# Mutating an antibody Fv against a Pseudomonadota DNA-binding protein

Target, a DNA-binding protein from Pseudomonadota: MTLRTADEAKAELRAKGVSITQWAIANRFSPNLVFEVLGGRKKCVRGQTHEIAIKLGLKAGEICVDPASALESSRFVA

Starting Fv, with heavy (HC) and light (LC) chains each numbered sequentially: VH: EVQLVESGGGLVQPGGSLRLSCAASGFTFSDYTMHWVRQAPGKGLEWVSAISADSSFIYYADSVKGRFTISRDNSKNTLYLQMNSLRAEDTAVYYCARLYLGDDYSEDDRDVWGQGTLVTVSS VL: DIQMTQSPSSLSASVGDRVTITCQASQDINNYFNWYQQKPGKAPKLLIYDATNLETGVPSRFSGSGSGTDFTFTISSLQPEDIATYYCQQTFDYPITFGQGTKVEIK

Folding the sequences together gives this model.
């Protein structure tokens, strides 16, 4: 998967005729948080800004819905 | 030790101009959207303007559009508000703020307000 | 623009009373909603974030509930130091908007 810059993400939404607000609401995000991520916020490490950054293609990562299972993996069998 | 300190307030006549400054310390200023919020004497809080970390998104309340300009200098950790064509209804204490916008609340995302600077627009 | 309608505009209660303040958003804002306390001559202080969570150092007598459009702030047992004006705030979309405030006084 090829990552995008914030400028590339903005350009792609514009090319498809989708406003940032439309995209945010369609993905069940606050428009203000999407503006935060696209506007240079550096610490998108957890919560909705982490998910936004991944869905915009700005970073690679996983979205974990249950924090209790975040480190559960067969690769770490005791 | 996260701190915001406003300056530049004072008395000005209607139609005049003022420039407010806000000095930030104790956090990485260039990582955050910054805000101005004002409060007229005896009145409620009114959000005024915001500027994103890289200045690519700028927002204004309708009451100030076309008259106020928000800007920032990330090399100086300073936020600015240029206020032109001032009116009596612009009289307020102006707060510089880093506002929590609904992400994962932590020490790095804590709400931070300055103590405010008073702007009085009067003949 | 998202309007925040806060009520009552003022209230007077005795020490130990339960105090309730409500706030209604003009559209669904999920939990992008905060409560602030402001004492005279001071900057606003965040008490409750994301509608229900207490800020660090805020006494447990303060609570918030609701999501979507209807939000409630409660002081379970009013104390003299709780005399202040309280504001609700939405952060869902720009412009960021506050309720008009509720002035809380002791009888």
């Amino acid at each position: 998967m090829t990552l995008r810059t914030a400028d590339e993400a903005k350009a792609e939404l514009r090319a498809k005729g989708v406003s940032i607000t439309q995209w945010a609401i369609a993905n069940r995000f606050s428009p203000n948080l999407v503006f935060e991520v696209l506007g240079g916020r550096k610490k998108c490490v957890r919560g909705q800004t982490h998910e936004i950054a991944i869905k915009l293609g700005l970073k690679a990562g996983e979205i974990c819905v249950d924090p209790a299972s975040a480190l559960e993996s067969s690769r770490f069998v005791a | 030790e996260v701190q915001l300190v406003e300056s530049g307030g004072g008395l000005v006549q209607p139609g005049g101009s003022l420039r407010l400054s806000c000095a930030a310390s104790g956090f990485t200023f260039s990582d955050y959207t910054m805000h101005w919020v004002r409060q007229a004497p005896g009145k409620g809080l009114e959000w005024v303007s915001a500027i994103s970390a890289d200045s690519s998104f700028i927002y204004y309340a309708d009451s100030v559009k076309g008259r106020f300009t928000i800007s920032r200098d990330n090399s100086k950790n300073t936020l600015y508000l240029q206020m032109n064509s001032l009116r009596a209804e612009d009289t307020a204490v102006y707060y510089c703020a880093r506002l929590y916008l609904g992400d994962d609340y932590s020490e790095d995302d804590r709400d931070v307000w300055g103590q405010g600077t008073l702007v009085t627009v009067s003949s | 623009d998202i309007q925040m309608t806060q009520s009552p505009s003022s209230l007077s209660a005795s020490v130990g009373d339960r105090v309730t303040i409500t706030c209604q958003a003009s559209q669904d804002i999920n939990n992008y909603f905060n409560w602030y306390q402001q004492k005279p001559g001071k900057a606003p202080k965040l008490l409750i974030y994301d509608a229900t969570n207490l800020e660090t150092g805020v006494p447990s007598r303060f609570s918030g509930s609701g999501s979507g459009t209807d939000f409630t702030f409660t002081i379970s047992s009013l104390q003299p130091e709780d005399i202040a004006t309280y504001y609700c705030q939405q952060t869902f979309d720009y412009p960021i908007t506050f309720g008009q405030g509720t002035k809380v006084e002791i009888k």

All structures and binding outcomes here are computed predictions, not measurements.

## Trial 1

The mutations are HC D108→W and LC T91→Y. The aspartate forms a salt bridge with target K43, and the threonine's backbone hydrogen-bonds to target N32. The variant scores far below the starting sequence. The calculation cannot place it reliably, so its contacts are unknown; either bulky ring may crowd the interface.

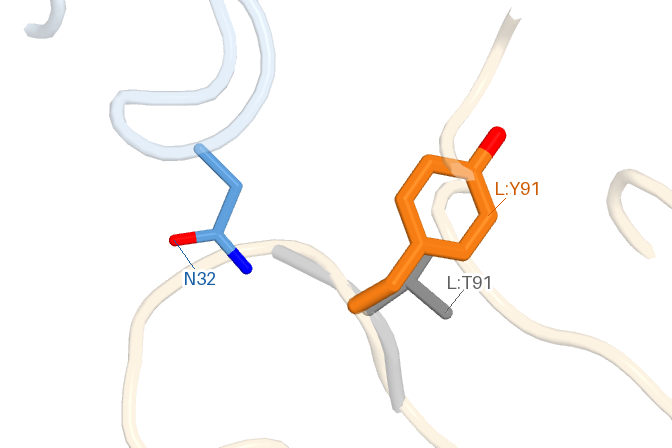
LC T91→Y beside target N32, with the old side chain gray, the new one orange and the target blue. In every panel, a dashed line is a polar contact in that particular model; some don't hold up in repeat predictions, and the text doesn't count them.

## Trial 2

This trial combines HC D54→N, HC D109→E and LC T91→N, at residues that respectively bond to target G39, R41 and N32. Predicted binding is weaker. Those interactions all survive, and HC N54 adds a hydrogen bond to the target G39 backbone, so the contacts do not explain the decline.

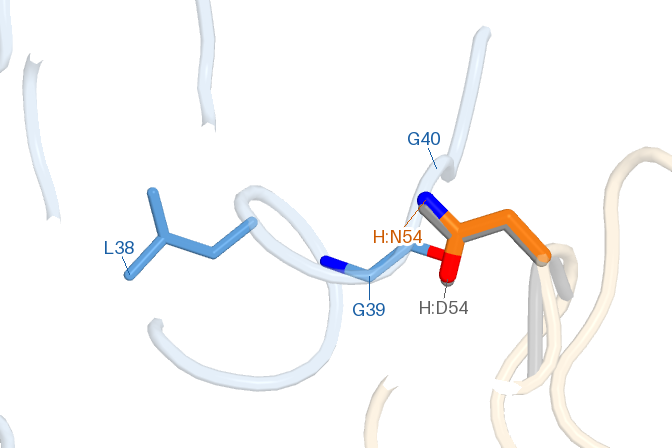
HC D54→N with target L38, G39 and G40.

## Trial 3

HC Y59→F removes the hydroxyl from a ring resting on target F35, and LC T91→A shortens a residue whose backbone bonds to target N32. Predicted affinity increases, and this becomes the parent sequence. Both contacts persist, suggesting that neither hydroxyl is needed, though the source of the gain is unclear.

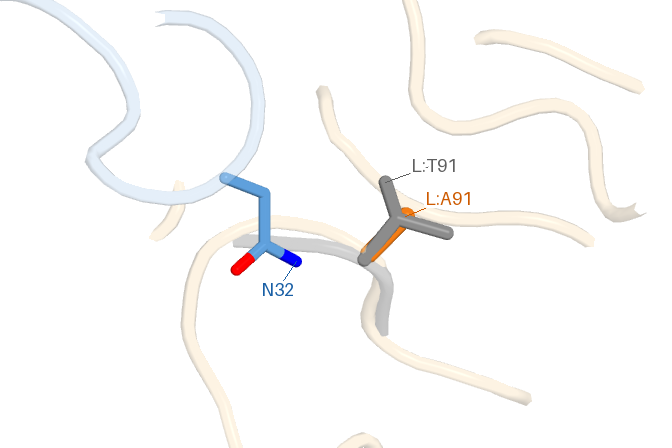
LC T91→A next to target N32.

## Trial 4

Next come HC F57→I, HC F59→Y and HC L101→Y. HC F57 lies against target K10, I20, F35, L38 and G39, HC F59 against target F35, and HC L101 against target E36. The calculation disfavors the combination. HC I57 no longer reaches target K10 or I20, HC Y101 shifts to target N32, and HC D104 loses its salt bridge with target R46. Either loss could contribute.

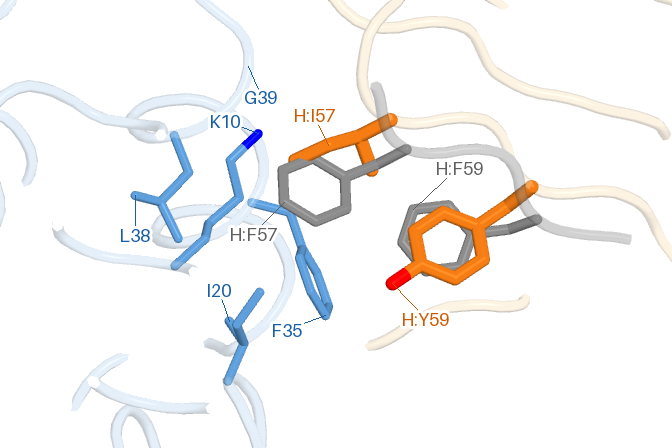
HC F57→I and HC F59→Y with target K10, I20, F35, L38 and G39.

## Trial 5

HC D31→W and HC T33→Y are paired with LC F92→K. The aspartate touches target K42, the threonine hydrogen-bonds to target E36, and the phenylalanine covers target S30 and P31 while its backbone bonds to S30 and N32. Predicted binding is much weaker. No dependable model of the complex emerges; added bulk and a lysine facing a basic target are both possible causes.

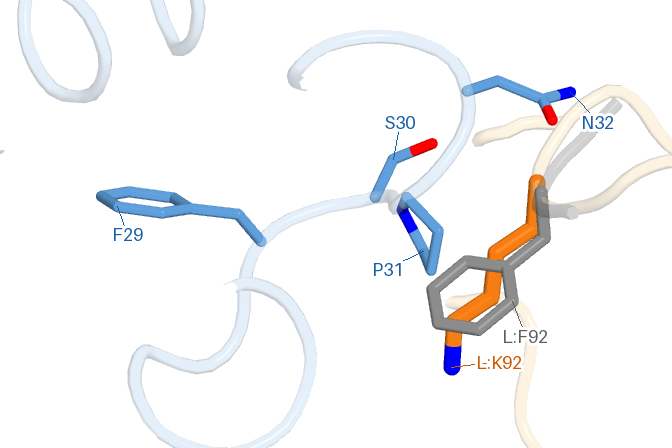
LC F92→K near target F29, S30, P31 and N32.

## Trial 6

The mutations are HC F57→L, HC F59→Y and LC D93→A. Both phenylalanines sit on the largely hydrophobic patch around target F35, and the aspartate touches target P31. The result scores below the parent sequence. HC L57 keeps target F35 and L38 but loses K10, I20 and G39, while the other mutated positions keep their partners. Thinner coverage of the patch may matter, as may the restored hydroxyl.

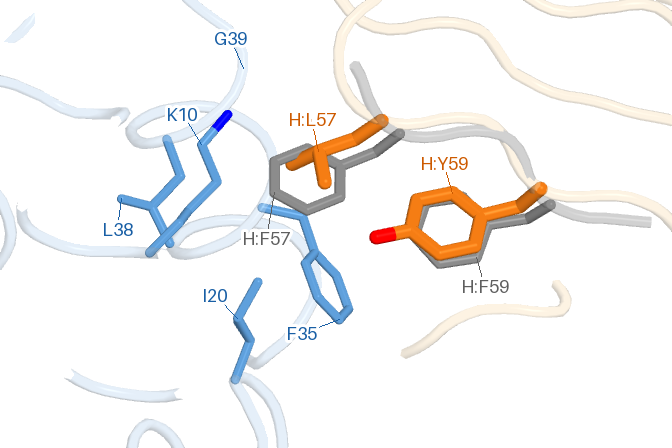
HC F57→L and HC F59→Y facing target K10, I20, F35, L38 and G39.

## Trial 7

HC D31→Y, HC D54→N and HC F57→D alter residues touching target K42, G39 and the F35 patch, respectively. This variant is expected to be a weaker binder. HC Y31 and HC N54 retain their partners. HC D57 gains a salt bridge with target K10 but leaves I20, L38 and G39, and the charge pair may not repay the lost nonpolar contact.

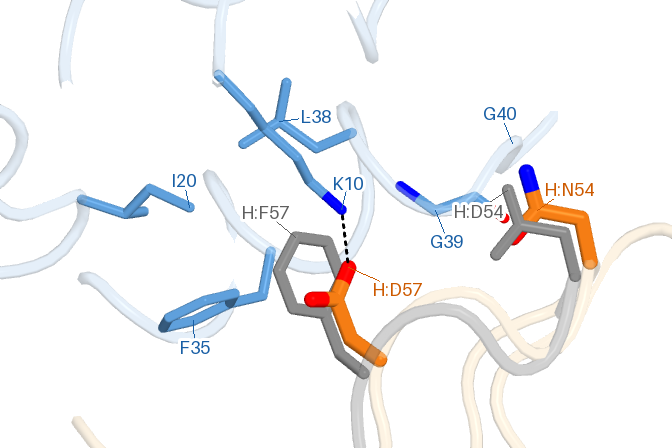
HC F57→D and HC D54→N with target K10, I20, F35 and L38 to G40.

## Trial 8

HC F57→D now joins HC D103→Y and LC F92→L. HC F57 covers the target F35 patch, and LC F92 lies along target S30 to N32. HC D103 touches target L33, pairs with R41, and hydrogen-bonds to T49 and the backbone of Q48 and T49. Predicted affinity decreases sharply.

HC Y103 touches target L33, E36 and R41 without any of those polar bonds. HC D57 reaches only target K10, LC L92 loses target S30, and the HC D104 salt bridge to target R46 disappears. Dismantling the HC D103 network is a plausible major cost, though it is not isolated.

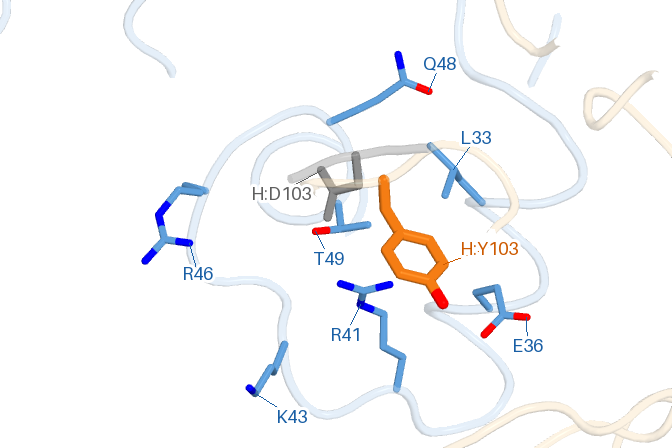
HC D103→Y among target L33, E36, R41, K43, R46, Q48 and T49.

## Trial 9

HC S56→D replaces a serine hydrogen-bonded to target K10, and LC D93→S changes a residue touching target P31. Predicted binding is about the same, and the parent sequence stays. HC D56 forms a salt bridge with target K10 but also approaches target D7, so attraction and repulsion may cancel. LC S93 still meets target P31.

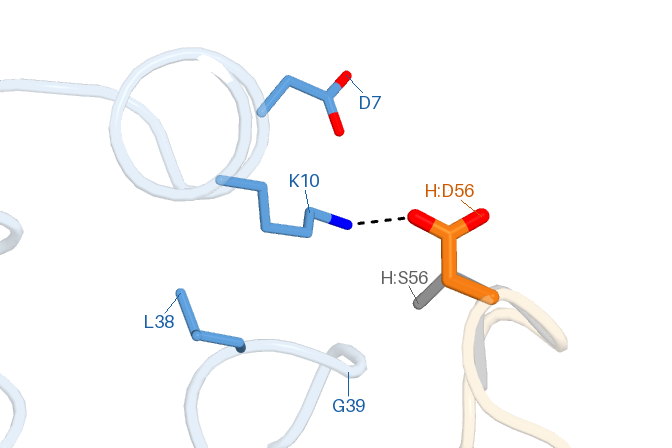
HC S56→D with target D7, K10, L38 and G39.

## Trial 10

This trial makes HC F59→Y, LC Y32→F and LC D93→G. HC F59 touches target F35 and LC D93 touches target P31, while LC Y32 rests on target S30 and L33 and hydrogen-bonds to Q48. The variant is disfavored by the calculation. LC F32 loses that bond and target L33, and LC G93 only grazes target N32. These losses may contribute, as may HC Y59, which keeps its contact but also appears in trials 4 and 6.

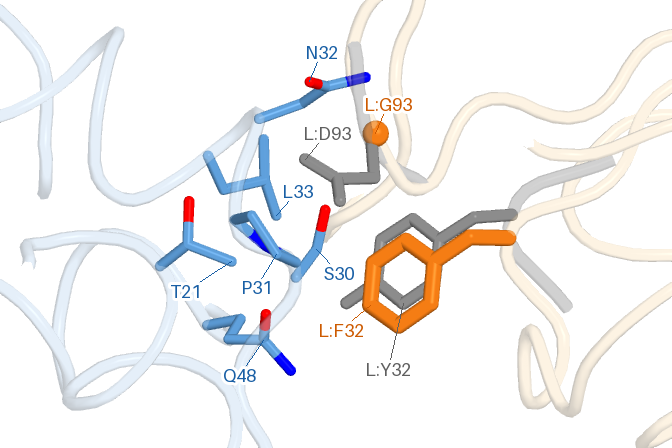
LC Y32→F and LC D93→G with target T21, S30 to L33 and Q48.

## Trial 11

HC F57→L, HC F59→S and LC Y94→H replace rings that all touch target F35; the tyrosine also contacts target N32. Predicted binding is stronger, making this the new parent sequence.

HC L57 covers target K10, I20, F35 and L38, while HC S59 scarcely reaches F35. LC H94 stays on target F35 and adds a side-chain hydrogen bond to N32. Elsewhere, HC S52 meets target F35, HC L101 meets target N32, and LC D93 bonds to target T21. Smaller side chains may let the loops settle closer. Given trial 6, the value of HC L57 may depend on its neighbors.

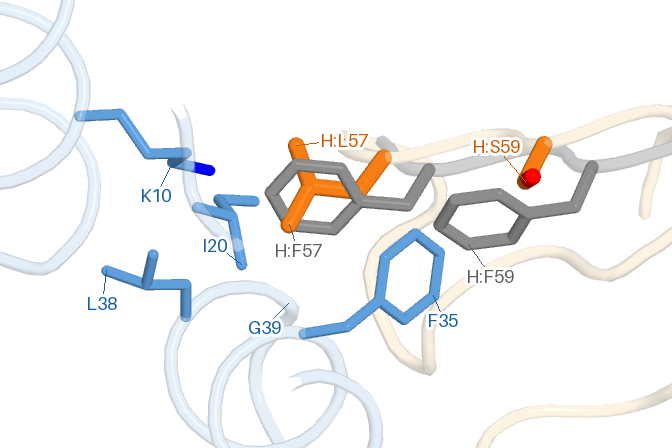
HC F57→L and HC F59→S with target K10, I20, F35, L38 and G39.

## Trial 12

The mutations are HC A53→P, HC L57→Y and LC Y32→E. The alanine's backbone bonds to target G39, the leucine covers the hydrophobic patch, and the tyrosine meets target S30, L33 and Q48. Predicted affinity decreases. Proline, which has no backbone NH, loses the bond to target G39. HC Y57 retains only target F35, and LC E32 leaves target L33. Any of these could be responsible.

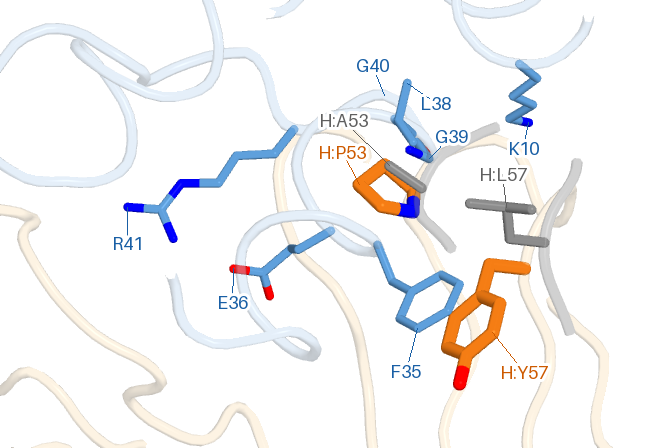
HC L57→Y and HC A53→P with target K10, F35, E36 and L38 to R41.

## Trial 13

HC A53→S and HC L57→F change the residues lying on target G39 and G40 and on the F35 patch. The pair scores below the parent sequence. Their contacts persist, and HC F57 adds target G39, but HC S52 loses target F35 and LC D93 loses its bond to target T21. The extra bulk may disturb the surrounding fit.

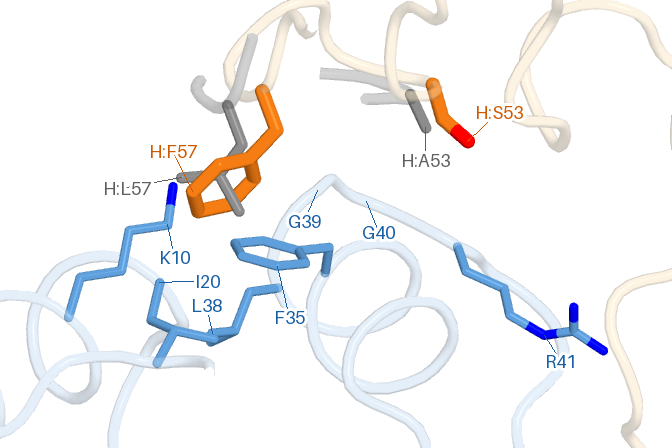
HC L57→F and HC A53→S with target K10, I20, F35 and L38 to R41.

## Trial 14

HC D54→N and HC D109→E, at residues bonded to target G39 and R41, accompany LC D93→F. LC D93 hydrogen-bonds to target T21 and touches P31. The variant is expected to bind more weakly. LC F93 lies against target T21, I25 and P31 and gains a backbone bond to N32, but the T21 hydrogen bond is gone. Both HC mutations keep their partners, yet they also occur in the disfavored trial 2 and may share the cost.

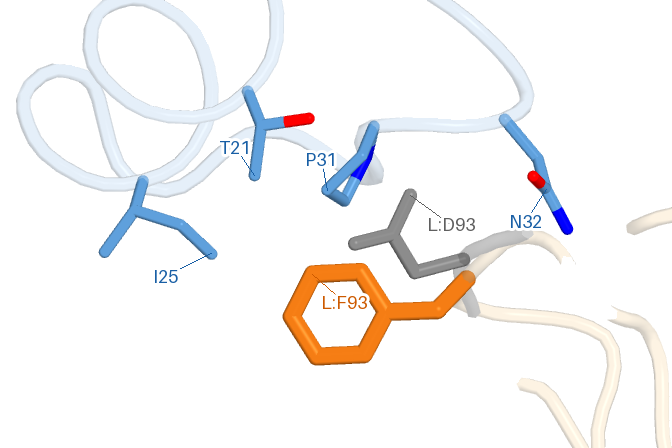
LC D93→F beside target T21, I25, P31 and N32.

## Trial 15

Here the mutations are HC A53→G, LC D93→M and LC H94→Y. The alanine contacts target G39 and G40, the aspartate target T21 and P31, and the histidine target N32 and F35. The calculation strongly disfavors this set. The side-chain hydrogen bonds to target T21 and N32 vanish, HC G53 loses target G40, and HC S52 leaves target F35. Together these losses probably loosen the fit seen in trial 11.

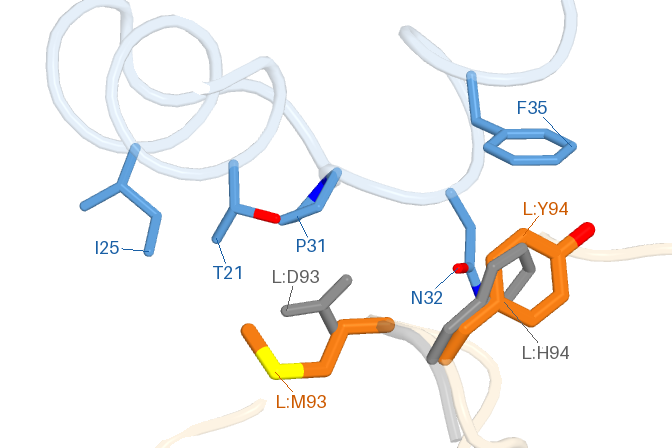
LC D93→M and LC H94→Y with target T21, I25, P31, N32 and F35.

## Trial 16

HC G102→M comes with LC Y32→F and LC F92→Q. The glycine just brushes target L33, the tyrosine bonds to target Q48, and the phenylalanine lies along target S30 to N32. Predicted affinity is essentially unchanged, so the parent sequence is kept. HC M102 reaches target L33, E36, R41 and T49, and LC Q92 preserves most backbone bonding. The new packing may offset the lost bonds from LC Y32 to target Q48, HC D103 to the target T49 side chain, and HC D108 to target K43.

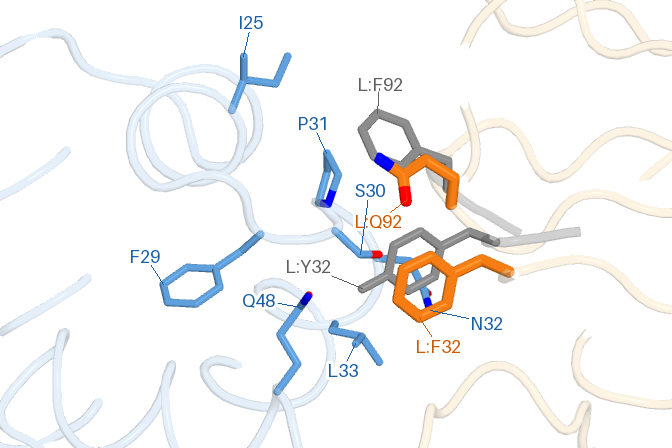
LC F92→Q and LC Y32→F with target I25, F29 to L33 and Q48.

## Final design and what the predictions favor

The best design comes from trial 11 and carries HC F57→L, HC Y59→S, LC T91→A and LC Y94→H relative to the start. It scores above the starting sequence, with a moderately confident predicted interface.

Final sequence: VH: EVQLVESGGGLVQPGGSLRLSCAASGFTFSDYTMHWVRQAPGKGLEWVSAISADSSLISYADSVKGRFTISRDNSKNTLYLQMNSLRAEDTAVYYCARLYLGDDYSEDDRDVWGQGTLVTVSS VL: DIQMTQSPSSLSASVGDRVTITCQASQDINNYFNWYQQKPGKAPKLLIYDATNLETGVPSRFSGSGSGTDFTFTISSLQPEDIATYYCQQAFDHPITFGQGTKVEIK

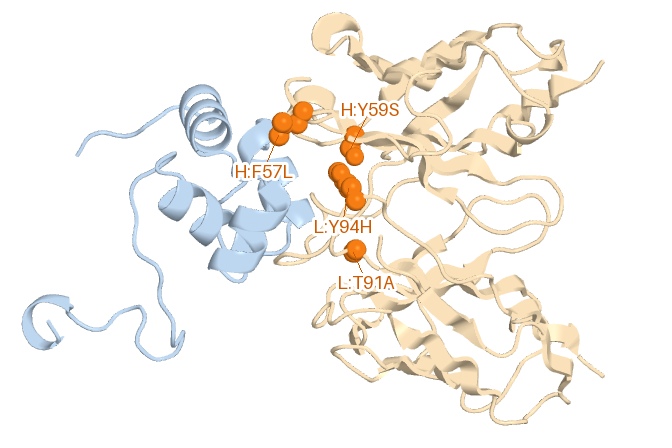
The final complex, with the target pale blue, the binder pale orange and side chains that differ from the start as orange spheres.

The predictions favor an acidic CDR-H3 against the target's basic loop: HC D103 and HC D109 pair with target R41, HC D104 with target R46, and HC D108 with target K43. Around target F35, they favor hydrophobic leucine at HC 57 together with small serine at HC 59 and hydrogen-bonding histidine at LC 94.

Backbone bonds carry much of the rest, from HC A53 and HC D54 to target G39, and from LC A91 and LC F92 to the target's S30 to N32 stretch. LC D93 and LC Y32 add polar contacts with target T21 and Q48.

The calculation disfavors combinations containing large aromatics at HC 33, 103 or 108 or LC 91, aspartate at HC 57, tyrosine at HC 59, replacements of HC A53, or nonpolar residues at LC 93. New salt bridges to target K10 bring no evident predicted gain. Because every trial changes several residues, these preferences describe combinations rather than isolated mutations.